# Minibinder design against a DUF3489 domain-containing protein

The target is a DUF3489 domain-containing protein from Rhodobacterales.

Target sequence: MAISTQKRAPRSNAGAGGRITKKDQLIKLLGQKNGADIKAISDKFGWQLHSTRAALSGLRKAGYELDTQKLEGKPARYTILSIPPLAEVQLDAA

Starting binder: SPRFQRVIEEVILLVALVAKVGGSEPEREFVNKMDRALEDYEAAITASDAVKRRQFMRIYNISRDFLRKDPGAAAASTVREIYDLVRRFLNQ

Here is the predicted structure of the unmutated complex.
């Protein structure tokens, strides 16, 4: 019997960038002008909220400075304010 | 201060572990309550130590209430780690 019909978040446009990690994708997303709110991050990566928080915590531990904006009735929004020197070199090399 | 942030980062990782080892309704409710508390803490990250301590009291209360109600849950030992971590910090 086929039991592989489990519902999953689609990866429809991931083929072109299949070598980059979800962490790298998160860094690129948060580096955009407006960053992203925690729900949008979770939906994009197929994560539950606690997993998204753990990923954001991992970025802070790695030296990224994140801005957190929480407006009443809105999900928290995250932007990268600064990148650690080693990560900055790797990102700019492209 | 850096002491609050170091503790909250550990709490965040332990909450993710609760979700990994547990999956019952009480554990999902615990994770949801903690997600809300952590979101409010993140929004107040530049606030005074007094405001941050209030958020730590909230985390302590959520953990205590879970352990009182569901001591046999699969993730109870992990919730106790959260409880003990925050309790020790608050009692300094």
């Amino acid at each position: 019997m086929a039991i592989s019909t489990q519902k999953r978040a689609p990866r429809s446009n991931a083929g072109a960038g299949g070598r980059i990690t979800k962490k790298d994708q998160l860094i690129k997303l948060l580096g955009q002008k407006n960053g992203a709110d925690i729900k949008a991050i979770s939906d994009k990566f197929g994560w539950q909220l606690h997993s998204t928080r753990a990923a954001l915590s991992g970025l802070r531990k790695a030296g990224y400075e994140l801005d957190t904006q929480k407006l009443e009735g809105k999900p928290a929004r995250y932007t990268i304010l600064s990148i650690p020197p080693l990560a900055e070199v790797q990102l700019d090399a492209a | 201060s850096p002491r609050f942030q170091r503790v909250i980062e550990e709490v965040i990782l332990l909450v993710a572990l609760v979700a990994k080892v547990g999956g019952s309704e009480p554990e999902r409710e615990f994770v949801n309550k903690m997600d809300r508390a952590l979101e409010d803490y993140e929004a107040a990250i530049t606030a005074s130590d007094a405001v941050k301590r209030r958020q730590f009291m909230r985390i302590y209360n959520i953990s205590r209430d879970f352990l009182r109600k569901d001591p046999g849950a699969a993730a109870a030992s992990t919730v106790r780690e959260i409880y003990d971590l925050v309790r020790r910090f608050l009692n300094q």

Every structure and outcome here comes from computation rather than measurement.

## 1. Leucine 38 to phenylalanine

Problem: What's the predicted effect on binding of changing the binder's leucine 38 to phenylalanine?

Solution: Strongly positive. Both side chains, on the second helix, rest against target Arg53, but a flat ring probably covers the arginine better. Elsewhere, binder Leu13 gains contact with target Ser57, and binder Asp35 loses a backbone hydrogen bond with Arg53. This variant becomes the reference, the best design so far, on which the next replacement is made.

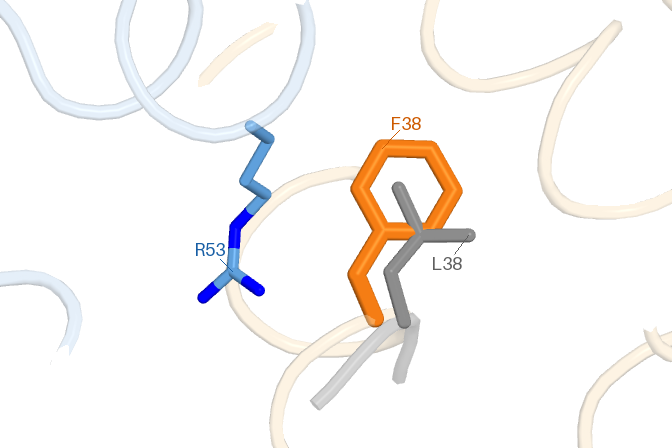
Leucine 38 to phenylalanine beside target Arg53, with the old side chain gray, the new one orange and target residues blue. Throughout, dashed lines are the polar contacts of just the one model drawn; the text follows the consensus of the predictions, so the two can differ.

## 2. Phenylalanine 38 to arginine

Problem: What would you expect phenylalanine 38 to arginine to do to binding?

Solution: Probably weaken it greatly. No reliable bound arrangement emerges. A positive charge replaces the ring next to target Arg53, and the two likely repel.

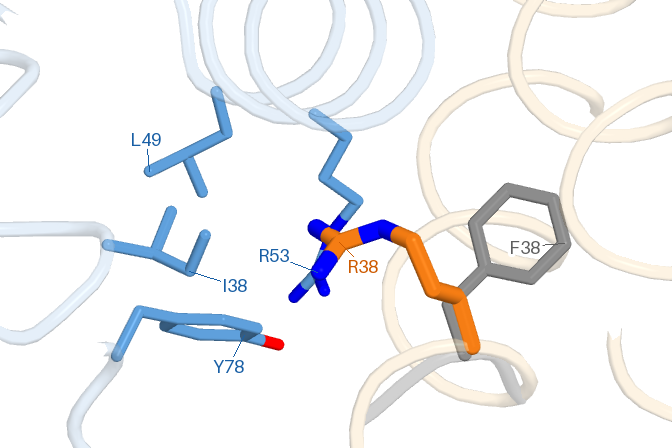
Phenylalanine 38 to arginine, overlaid on the reference pose, with target Ile38, Leu49, Arg53 and Tyr78.

## 3. Phenylalanine 38 to glutamate

Problem: Does phenylalanine 38 to glutamate give the target a stronger partner than the reference?

Solution: No, a much weaker one is predicted, with uncertain placement. Glutamate could pair with target Arg53, but opposite charge apparently cannot substitute for the ring's packing.

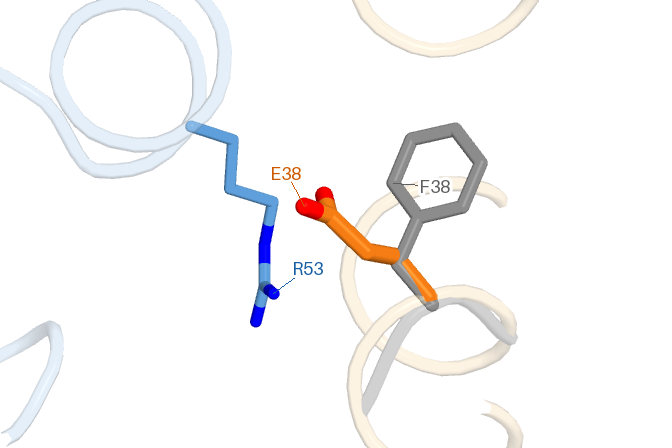
Phenylalanine 38 to glutamate, overlaid on the reference pose, with target Arg53.

## 4. Glutamate 42 to lysine

Problem: The glutamate 42 to lysine variant and the reference bind about equally. True or false?

Solution: False; the variant is predicted to bind far worse and has no dependable pose. In the reference, Glu42 on the second helix forms a salt bridge with target Arg53 and a hydrogen bond with target Tyr78. Lysine presumably turns the attraction into repulsion.

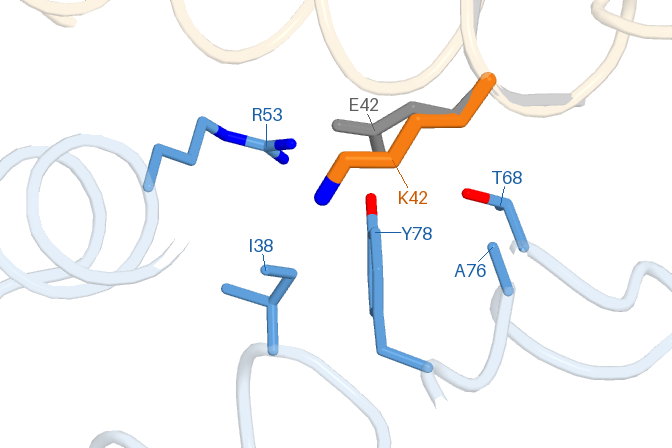
Glutamate 42 to lysine, overlaid on the reference pose, with target Ile38, Arg53, Thr68, Ala76 and Tyr78.

## 5. Phenylalanine 38 to valine

Problem: What's the binding verdict on phenylalanine 38 to valine?

Solution: Unfavorable: much weaker predicted binding, without a trustworthy complex. Valine is nonpolar, but probably too short to cover target Arg53 as leucine and phenylalanine do.

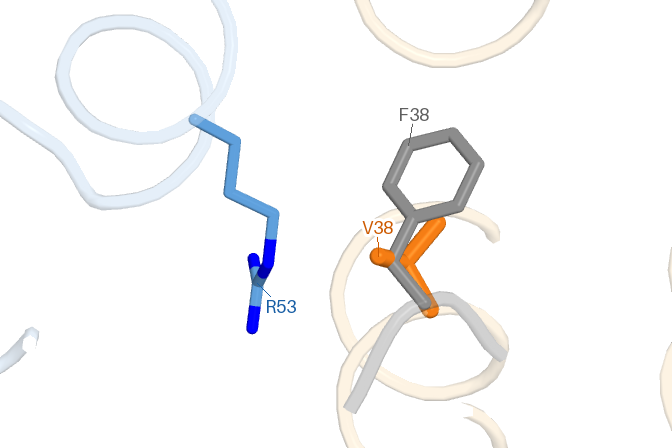
Phenylalanine 38 to valine beside target Arg53.

## 6. Alanine 43 to aspartate

Problem: How does alanine 43 to aspartate affect predicted binding?

Solution: Positively. Alanine, on the second helix, only grazes Lys70 in a target loop. Aspartate lies against that lysine and forms a salt bridge, which likely explains the gain. Binder Asp35 also picks up contact with target His50. This variant becomes the reference.

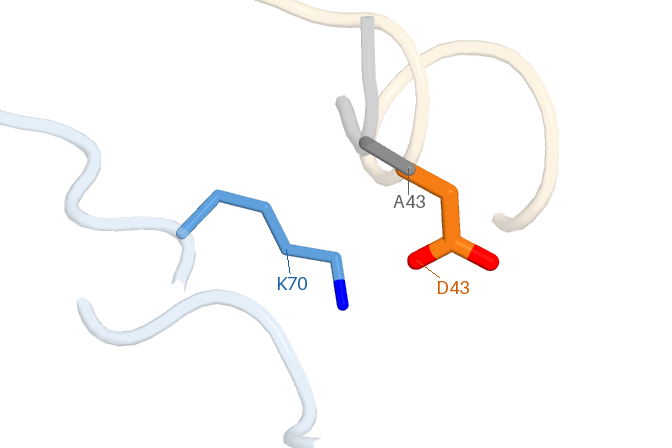
Alanine 43 to aspartate beside target Lys70.

## 7. Phenylalanine 38 to glutamine

Problem: What, if anything, should phenylalanine 38 to glutamine do to binding?

Solution: Probably weaken it sharply. The binder's position becomes uncertain. Glutamine has length without charge, so the missing ingredient seems to be a broad nonpolar surface against target Arg53.

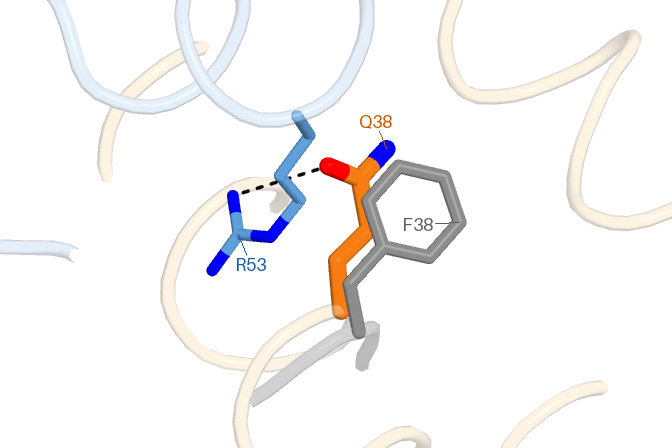
Phenylalanine 38 to glutamine beside target Arg53.

## 8. Aspartate 35 to asparagine

Problem: Could you check whether aspartate 35 to asparagine makes a stronger partner?

Solution: It makes a far weaker one in the prediction, with no convincing pose. Asp35, on the second helix, touches target His50 and forms a salt bridge with target Arg53. Asparagine has nearly the same shape but is neutral, suggesting that the charge matters.

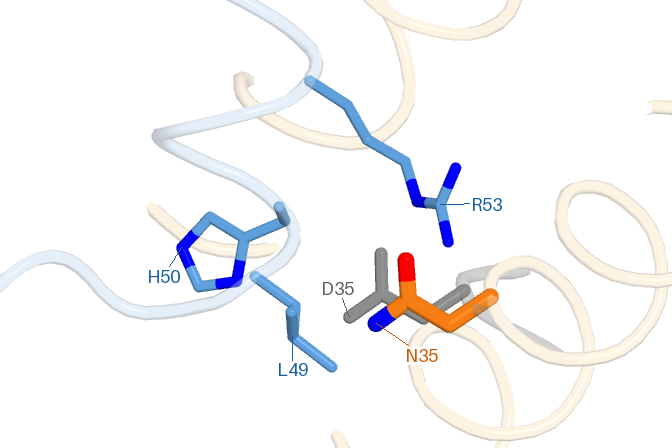
Aspartate 35 to asparagine with target Leu49, His50 and Arg53.

## 9. Aspartate 35 to glutamate

Problem: Aspartate 35 to glutamate leaves binding about the same. True or false?

Solution: False; predicted binding is far worse, and the pose is unreliable. The charge survives, but an extra carbon may misplace it relative to target His50 and Arg53. This position appears to need both negative charge and short reach.

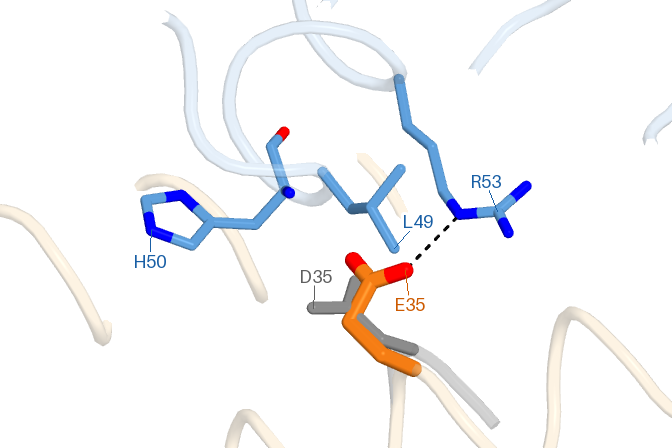
Aspartate 35 to glutamate with target Leu49, His50 and Arg53.

## 10. Isoleucine 45 to methionine

Problem: What's the verdict on isoleucine 45 to methionine?

Solution: Unfavorable: weaker predicted binding. Ile45, in a binder loop, brushes target Thr68 and Lys70. Methionine settles against Thr68 alone, while binder Asp35 gains contact with target Leu49. These shifts do not clearly explain the decline.

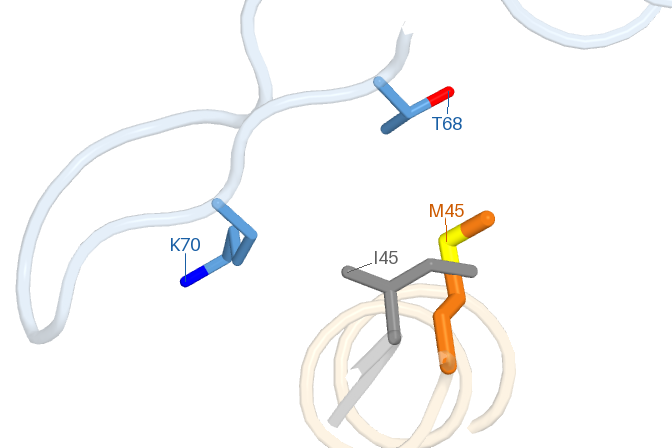
Isoleucine 45 to methionine with target Thr68 and Lys70.

## 11. Glutamate 39 to tyrosine

Problem: What's the predicted effect of glutamate 39 to tyrosine?

Solution: Neutral. Glu39, on the second helix, only skims target Arg53 in the reference, and tyrosine makes similarly faint contact with Arg53 and target Pro75. Binder Asp35 trades target His50 for Leu49. Position 39 seems peripheral, and the reference keeps glutamate.

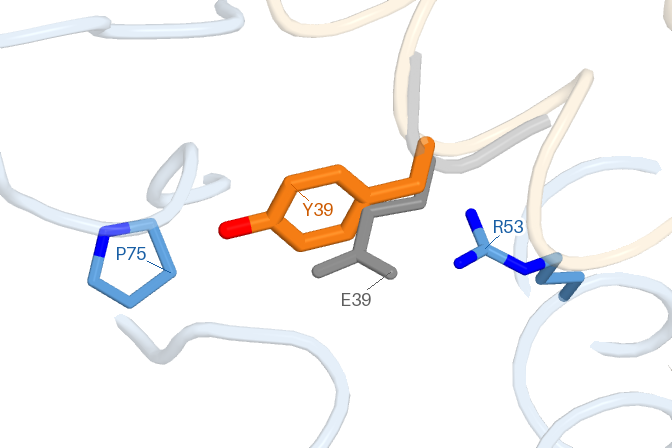
Glutamate 39 to tyrosine with target Arg53 and Pro75.

## 12. Glutamate 10 to arginine

Problem: How would you expect glutamate 10 to arginine to change binding?

Solution: It probably weakens it greatly, leaving no credible complex. Glu10, on the first helix, forms a salt bridge with target Lys61. Arginine removes that pairing and likely repels the lysine.

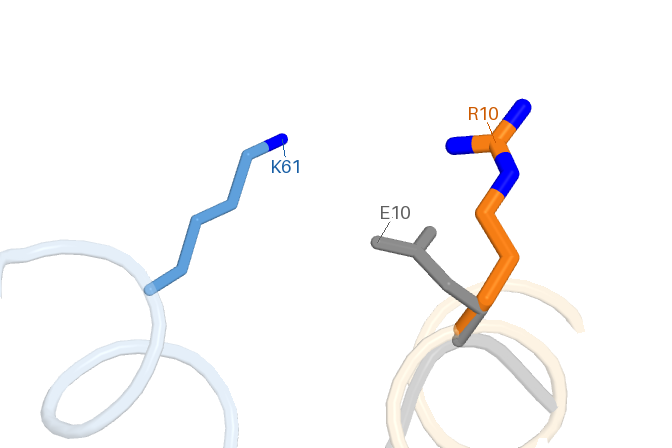
Glutamate 10 to arginine beside target Lys61.

## 13. Glutamate 42 to arginine

Problem: Does glutamate 42 to arginine give the target a stronger partner?

Solution: No, a far weaker one is predicted, and its placement is doubtful. Arginine offers more hydrogen bond donors than lysine but carries the same charge. Both results suggest that target Arg53 and Tyr78 suit an acidic neighbor.

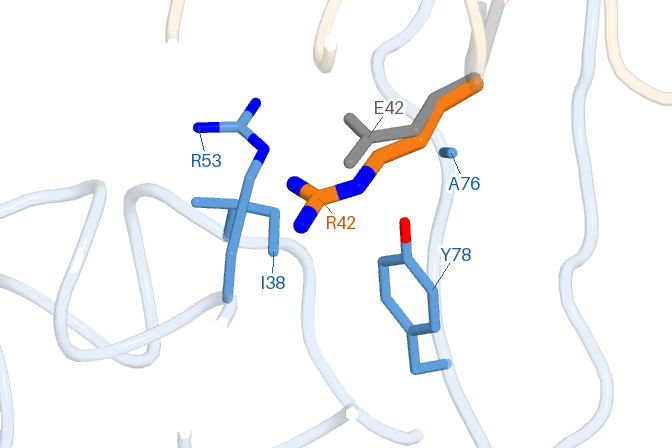
Glutamate 42 to arginine, overlaid on the reference pose, with target Ile38, Arg53, Ala76 and Tyr78.

## 14. Glutamate 9 to arginine

Problem: The glutamate 9 to arginine variant binds about as well as the reference. True or false?

Solution: False; it is predicted to bind far worse, with no settled pose. Glu9, on the first helix, lies against target Ser57 and Arg60, making a hydrogen bond with the former and a salt bridge with the latter. Another arginine here likely repels Arg60.

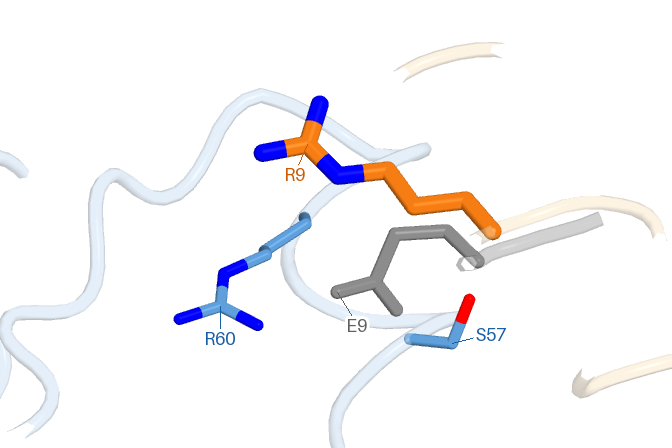
Glutamate 9 to arginine with target Ser57 and Arg60.

## 15. Glutamate 9 to aspartate

Problem: What's the binding verdict on glutamate 9 to aspartate?

Solution: Favorable: stronger predicted binding. Aspartate keeps the contact and hydrogen bond with target Ser57 and the salt bridge with target Arg60, while binder Gln5 takes over the packing against Arg60. The shorter side chain may hold the same bonds with less flexibility to lose. This variant becomes the reference.

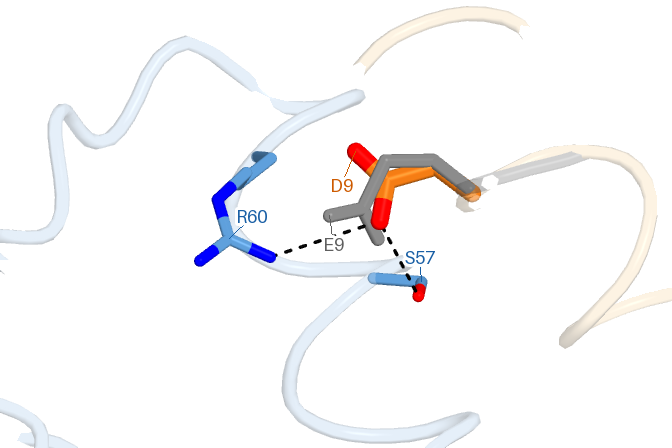
Glutamate 9 to aspartate with target Ser57 and Arg60.

## 16. Aspartate 9 to glutamine

Problem: What's the predicted effect of aspartate 9 to glutamine on binding?

Solution: Strongly negative. Glutamine touches target Ser57 and Arg60 but makes neither the hydrogen bond nor the salt bridge. Binder Gln5 also loses contact with Arg60, and binder Ile45 with target Lys70. Touching these residues is apparently not enough without the negative charge.

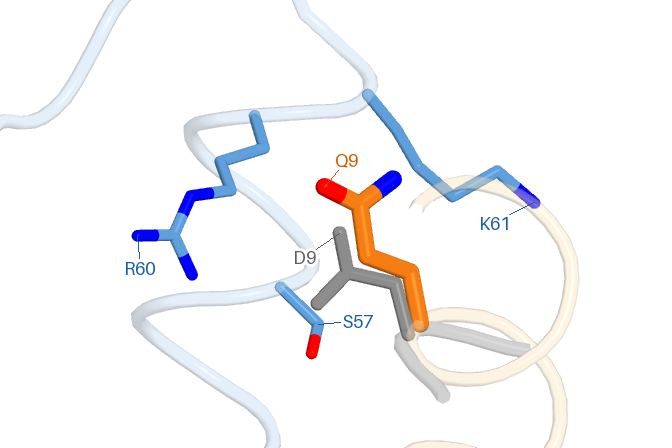
Aspartate 9 to glutamine with target Ser57, Arg60 and Lys61.

## What the target wants from a binder

The best design is variant 15, which combines leucine 38 to phenylalanine, alanine 43 to aspartate and glutamate 9 to aspartate. It has a confidently modelled interface and is predicted to bind far better than the starting binder.

Final binder: SPRFQRVIDEVILLVALVAKVGGSEPEREFVNKMDRAFEDYEDAITASDAVKRRQFMRIYNISRDFLRKDPGAAAASTVREIYDLVRRFLNQ

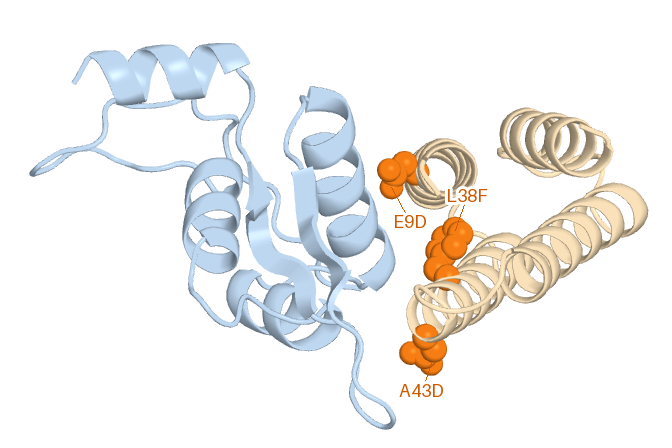
The final complex, with the target pale blue, the binder pale orange and the side chains that differ from the start as orange spheres.

The predictions favor acidic side chains facing a positively charged target surface. Target Arg53 is central, paired with binder Asp35 and Glu42 and covered by a large nonpolar residue at binder position 38, where phenylalanine does best. Binder Asp9 meets target Ser57 and Arg60, Glu10 meets Lys61, and Asp43 meets Lys70. Aspartate is preferred to glutamate at positions 9 and 35.

Binder Ile12, Leu13, Ala19 and Val31 add nonpolar packing along the target helix from His50 to Lys61, though none was varied. Isoleucine is favored over methionine at binder position 45, while position 39 tolerates tyrosine.

On the binder, the predictions argue against positive charge at positions 9, 10, 38 and 42, neutral amides at 9 and 35, and small or polar side chains at 38.